A binder at this site must cover greasy side chains, on helices and an adjoining strand, while accommodating the acids and lysines around them, which are costly to bury unpaired. The target is a type II toxin-antitoxin system toxin of the RelE/ParE family, from Bacteroidia. All structures and binding effects here are predictions, not experimental findings.

Target: MKNTCKVIWSFEAVDNLDAIINWLEKNWSEKEIKKFLLKLKNQIKIIQNQPLSFPKSQFIAARKSVLSKHLTIYYNYKEESIYILSIFDSRQALQKLIK

Starting nanobody: QVQLVESGGGLVQPRGSLRLSCAASGFFFRWSDFSWYRQAPGKEREMVSTIRAADGSTNYSDSVKGRFTISRDNAKNTVYLHMNSLKPEDTAVYYCNAELLGFRPWGQGTQVTVSS

Numbering is sequential along each chain, without an antibody scheme. The nanobody's CDR1 loop meets the helical face around target D18 and E30, CDR2 touches K34, and CDR3 reaches W9. Each round mutates the incumbent, the best binder so far.

## Round 1

What does F27Q/F103Y do? Predicted affinity increases, making this the incumbent. In CDR1, F27 only leans on target D18, whereas Q27 adds a backbone hydrogen bond to it and touches N22. Glutamine plausibly suits these polar neighbours. In CDR3, Y103 keeps the ring against target W9 and V14. Neither mutation can be credited alone.

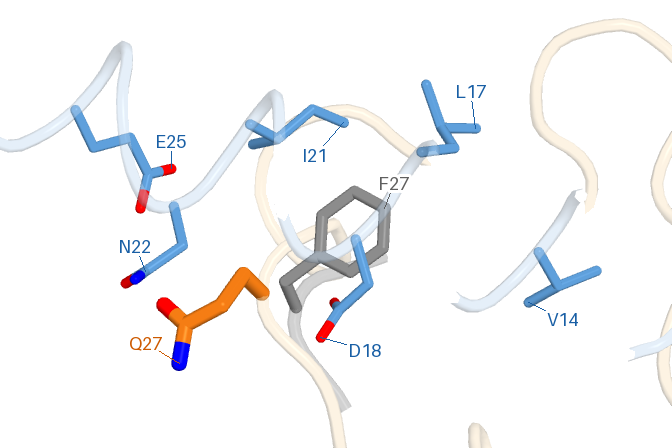
F27Q near target D18 and N22, with the old side chain gray, the new one orange and target residues blue. Only one of the repeated predictions is pictured each time, with dashes for its possible hydrogen bonds; the text follows the consensus of the predictions, so the two can differ.

## Round 2

How does W31Y/L101E fare? Predicted affinity decreases sharply, and no reliable pose emerges. The incumbent's W31 hydrogen-bonds to target E25 and covers E30, I33, K34 and L37, while L101 nestles against L17, L40 and K41. The smaller ring, a charge among leucines, or both could be responsible.

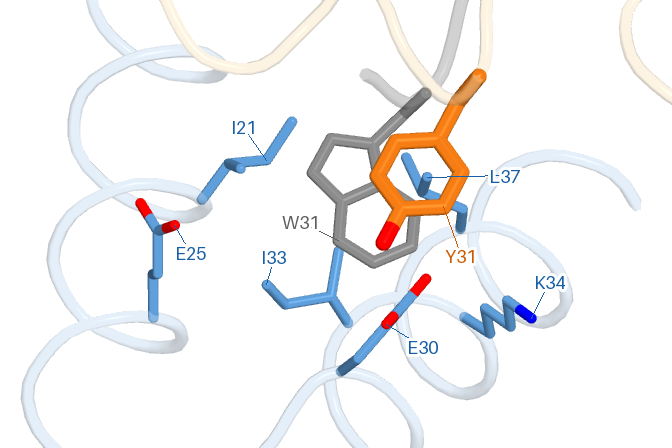
W31Y amid target E25, E30, I33 and L37.

## Round 3

What about L101Y alone? There is a large decrease in predicted affinity. Y101 lies against target L37 and K41, giving up L17, L40 and the backbone hydrogen bond to W9. The ring is probably too bulky to sit where leucine does.

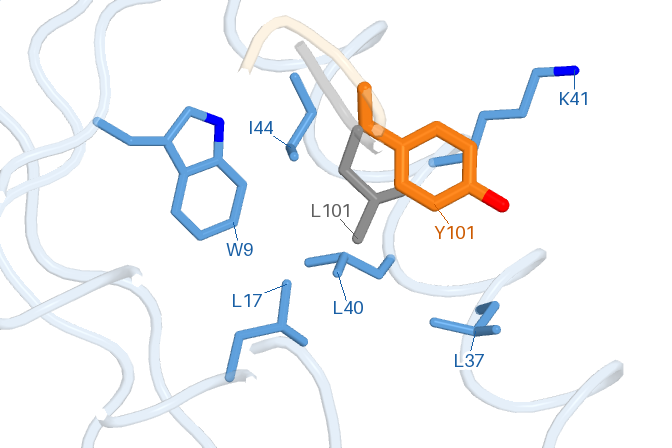
L101Y with target W9, L37, L40 and K41.

## Round 4

What follows from L101A/G102F? Predicted affinity increases, and both mutations carry forward. A101 retains the backbone bond to target W9 and the contact with L40. G102 only grazes the target, but F102 spreads across V7, K41, I44, K45 and Q48. Lysine's long carbon chain can support a ring, so this added packing may drive the gain, though the two mutations are tested together.

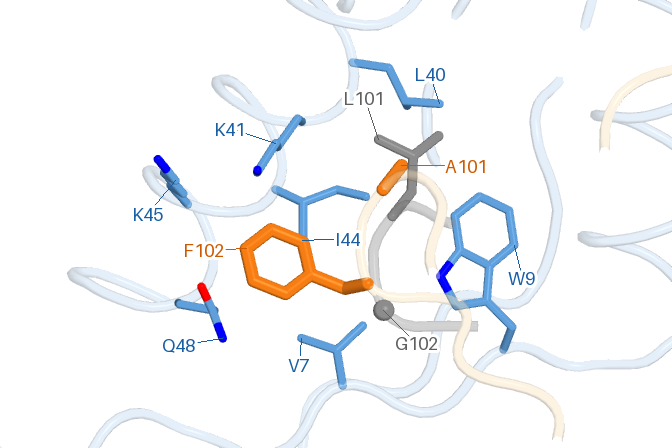
L101A/G102F beside target V7, W9, L40 and I44.

## Round 5

How does CDR1 respond to Q27Y/W31K? Predicted affinity decreases steeply. Y27 touches target I21 but loses the backbone bond to D18. K31 reaches only E30, abandoning the E25 hydrogen bond and the packing on I33, K34 and L37. A positive charge near the acids seems a poor substitute for tryptophan's broad face.

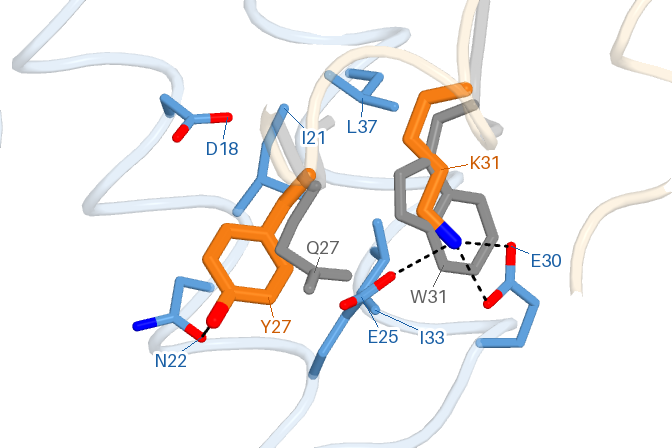
Q27Y/W31K with target D18, I21, E25 and E30.

## Round 6

And W31Q/A101Y? The result is a large decrease in predicted affinity. The binder shifts, with Q31 hydrogen-bonding to target E30 and, through backbone, K34. Tryptophan's packing is gone, and Y101 finds no lasting contact, forfeiting the bond to target W9. Both loops lose their previous holds.

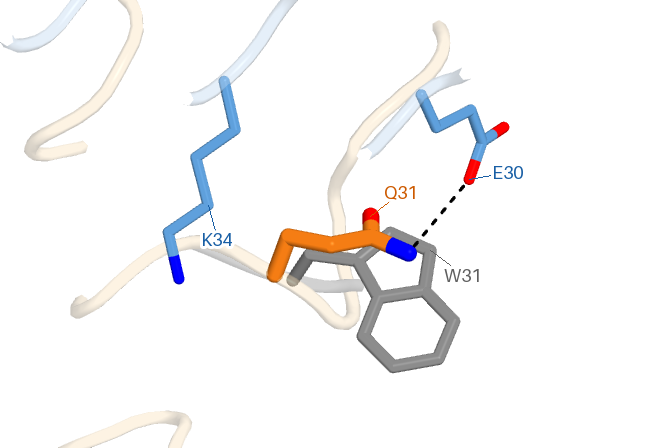
W31Q near target E30 and K34, with the old binder laid onto the new pose.

## Round 7

What happens when Q27F/F102G restores two starting residues? Predicted affinity decreases. F27 rests on target L17, D18 and I21 without the backbone bond, and G102 leaves the patch around I44 uncovered. Either loss could matter.

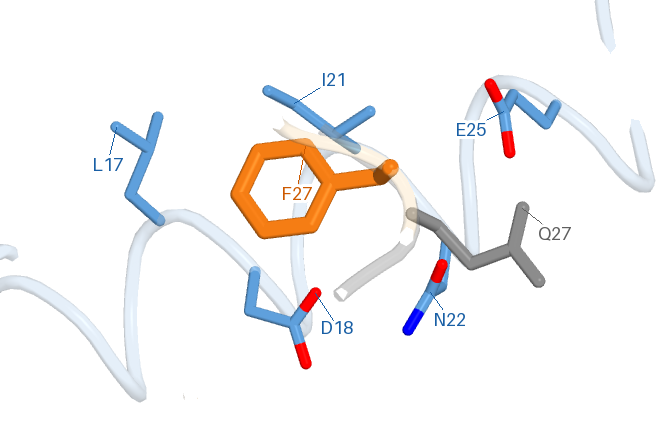
Q27F beside target L17, D18 and I21.

## Round 8

Where does L100Y/Y103S lead? Predicted affinity decreases greatly, leaving no dependable pose. In the incumbent, L100 contacts target L37, and Y103 lies on W9 and V14. Serine is probably too small and polar to cover that pair, though the added bulk at 100 may contribute.

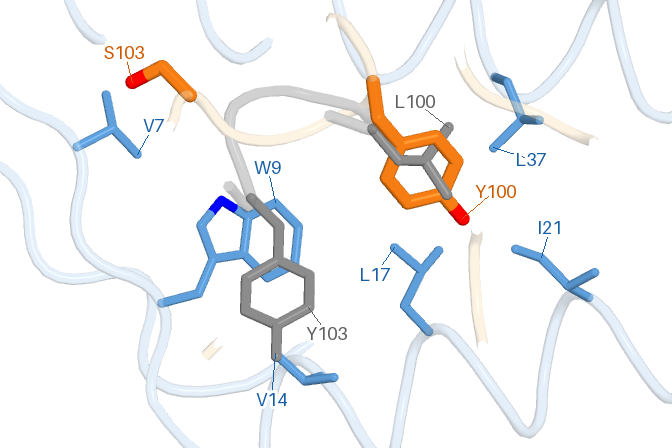
L100Y/Y103S with target W9, V14 and L37.

## Round 9

What is the effect of A53L/Y103L? Predicted affinity again decreases sharply. In CDR2, L53 gains a contact with target K34 that alanine lacks, and L103 still touches W9 and V14. These contacts do not explain the drop, though a flat ring may fit against W9 better than a branched chain.

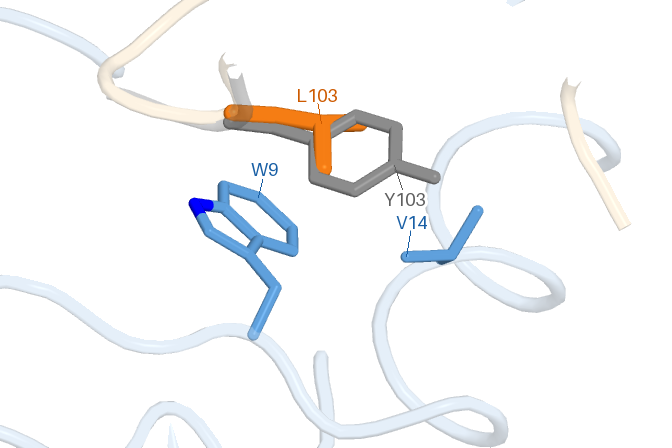
Y103L against target W9 and V14.

## Round 10

How about A54N/A101G? The decrease in predicted affinity is large, and the pose becomes uncertain. The incumbent's A54 only brushes target K34, while A101 touches L40 and bonds to W9. Glycine removes the methyl group and may loosen that backbone bond, but asparagine's share is unknown.

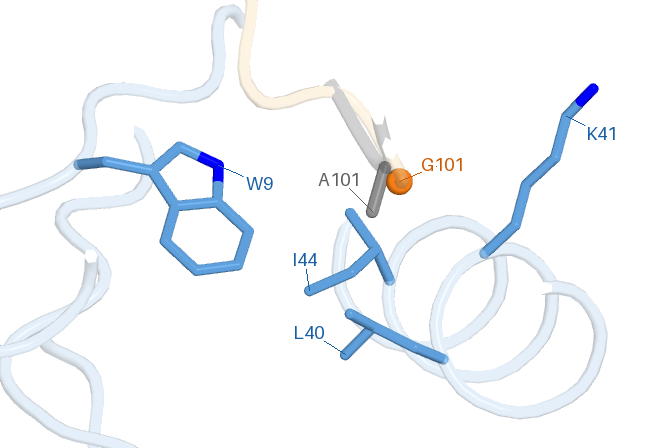
A101G near target W9 and L40.

## Round 11

What comes of Q27M/F28Y? Predicted affinity decreases. M27 keeps target N22 but loses the backbone bond to D18. Y28 holds D18 and I21 while giving up phenylalanine's contacts with V14 and L17, perhaps because its hydroxyl sits poorly on that greasy surface.

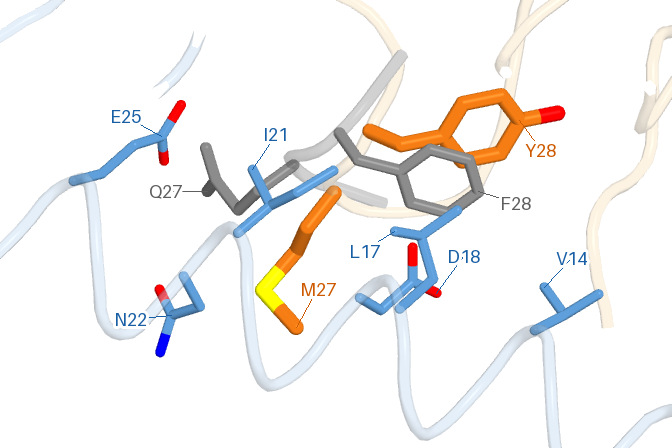
Q27M/F28Y with target V14, L17, D18 and N22.

## Round 12

What does G26P/A54L change? Predicted affinity is essentially unchanged, and the incumbent stays. P26 loses glycine's faint touch on target D18, while L54 settles against K34. Binder Q27 trades its backbone bond to D18 for a side-chain one. These positions may be tolerant, or the effects may cancel.

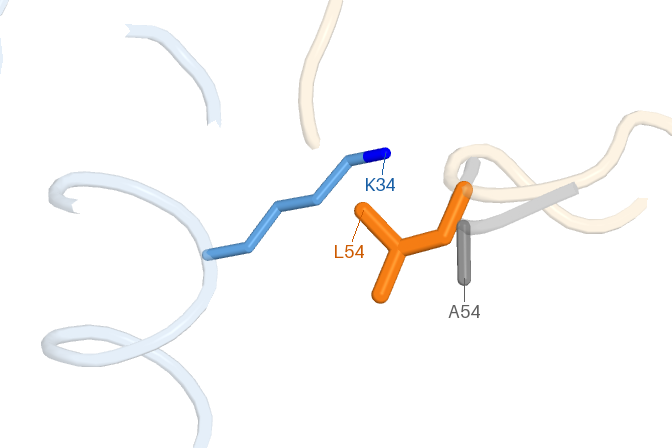
A54L beside target K34.

## Round 13

How does Q27F/F102N compare? Predicted affinity decreases. F27 again lacks the backbone bond to target D18. N102 touches V7 and I44 and hydrogen-bonds to W9, but misses K41, K45 and Q48, and binder A101 loses its own W9 bond. A new salt bridge from binder E99 to target K41 apparently cannot compensate.

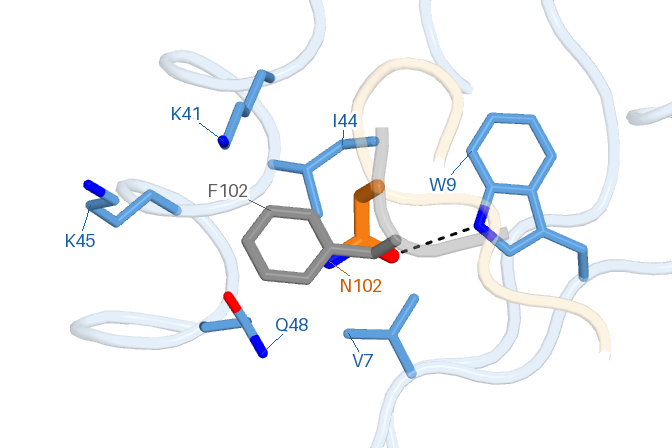
F102N with target V7, W9 and I44.

## Round 14

What does F28I do by itself? Predicted affinity increases, giving a new incumbent. I28 keeps target L17 and I21, releases V14 and gains a backbone hydrogen bond to D18. The binder's framework residue V2 now packs against target V14 and D18. The smaller hydrophobic side chain may let this region seat more closely.

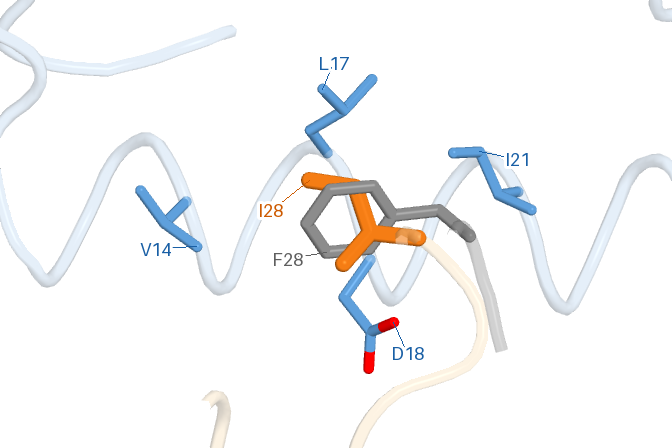
F28I among target V14, L17, D18 and I21.

## Round 15

What happens with L100Y/Y103F? Predicted affinity decreases. Y100 extends from target L37 to L17, L40 and K41 and hydrogen-bonds to the L37 backbone, while F103 keeps W9 and V14. Binder A101 loses target L40, however, so crowding may offset the added contacts. The missing hydroxyl at 103 could also matter.

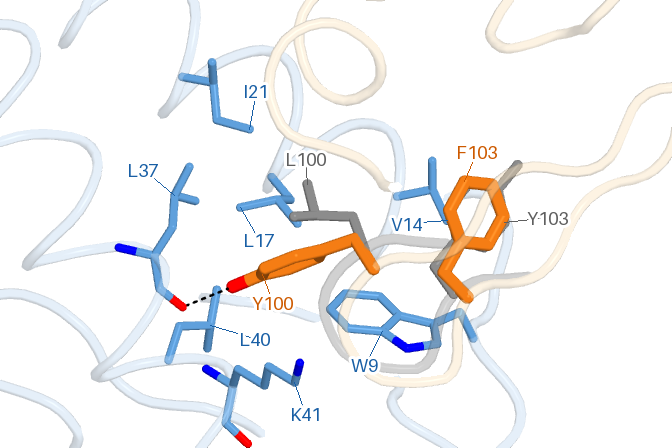
L100Y/Y103F with target W9, V14, L37 and L40.

## Round 16

What results from F102L/Y103D? Predicted affinity decreases heavily, with no trustworthy pose. Both rings disappear, one from the patch around target I44 and the other from W9 and V14. Aspartate likely suits that nonpolar pair badly, but leucine's effect cannot be separated.

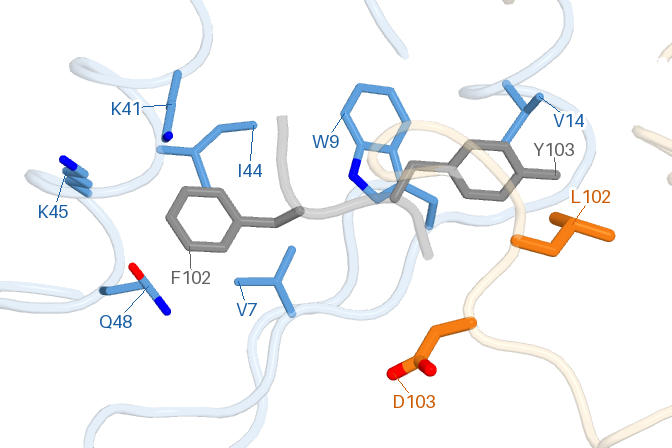
F102L/Y103D near target W9, V14 and I44, with the variant laid onto the earlier design's pose.

## What the target wants

The best design comes from round 14 and carries F27Q/F28I/L101A/G102F/F103Y. Its predicted affinity is far above the starting nanobody's, and its interface is modelled with confidence.

Final nanobody: QVQLVESGGGLVQPRGSLRLSCAASGQIFRWSDFSWYRQAPGKEREMVSTIRAADGSTNYSDSVKGRFTISRDNAKNTVYLHMNSLKPEDTAVYYCNAELAFYRPWGQGTQVTVSS

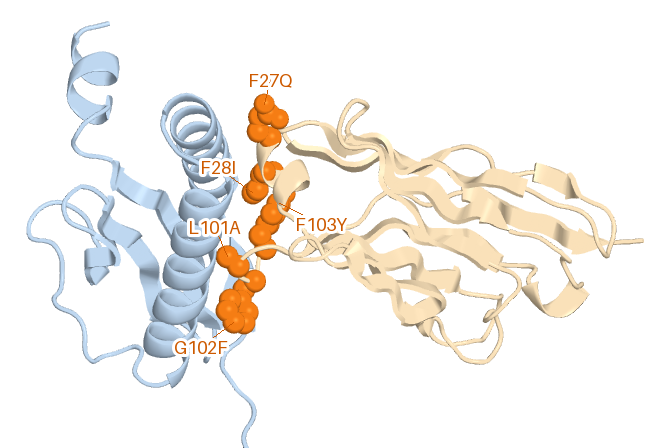
The final complex, with the target pale blue, the binder pale orange and side chains that differ from the start as orange spheres.

In CDR1, the predictions favor polar glutamine at 27 beside target D18, N22 and E25, and compact isoleucine at 28 on L17 and I21. They favor tryptophan at 31, bonding to target E25 while covering I33 and L37. Binder R30, never varied, forms a salt bridge with target E25.

In CDR3, they favor leucine at 100 against target L37 and alanine at 101, with its backbone bonded to W9. Two rings complete the interface: phenylalanine at 102 across target V7, I44 and the neighbouring lysines, and an aromatic residue at 103, here tyrosine, on W9 and V14.

The clearest thing to avoid is tyrosine at 101. Designs that replace W31, remove the ring at 102 or 103, or put glycine or glutamate at 101 also lose predicted affinity, though each of those tests includes a second mutation.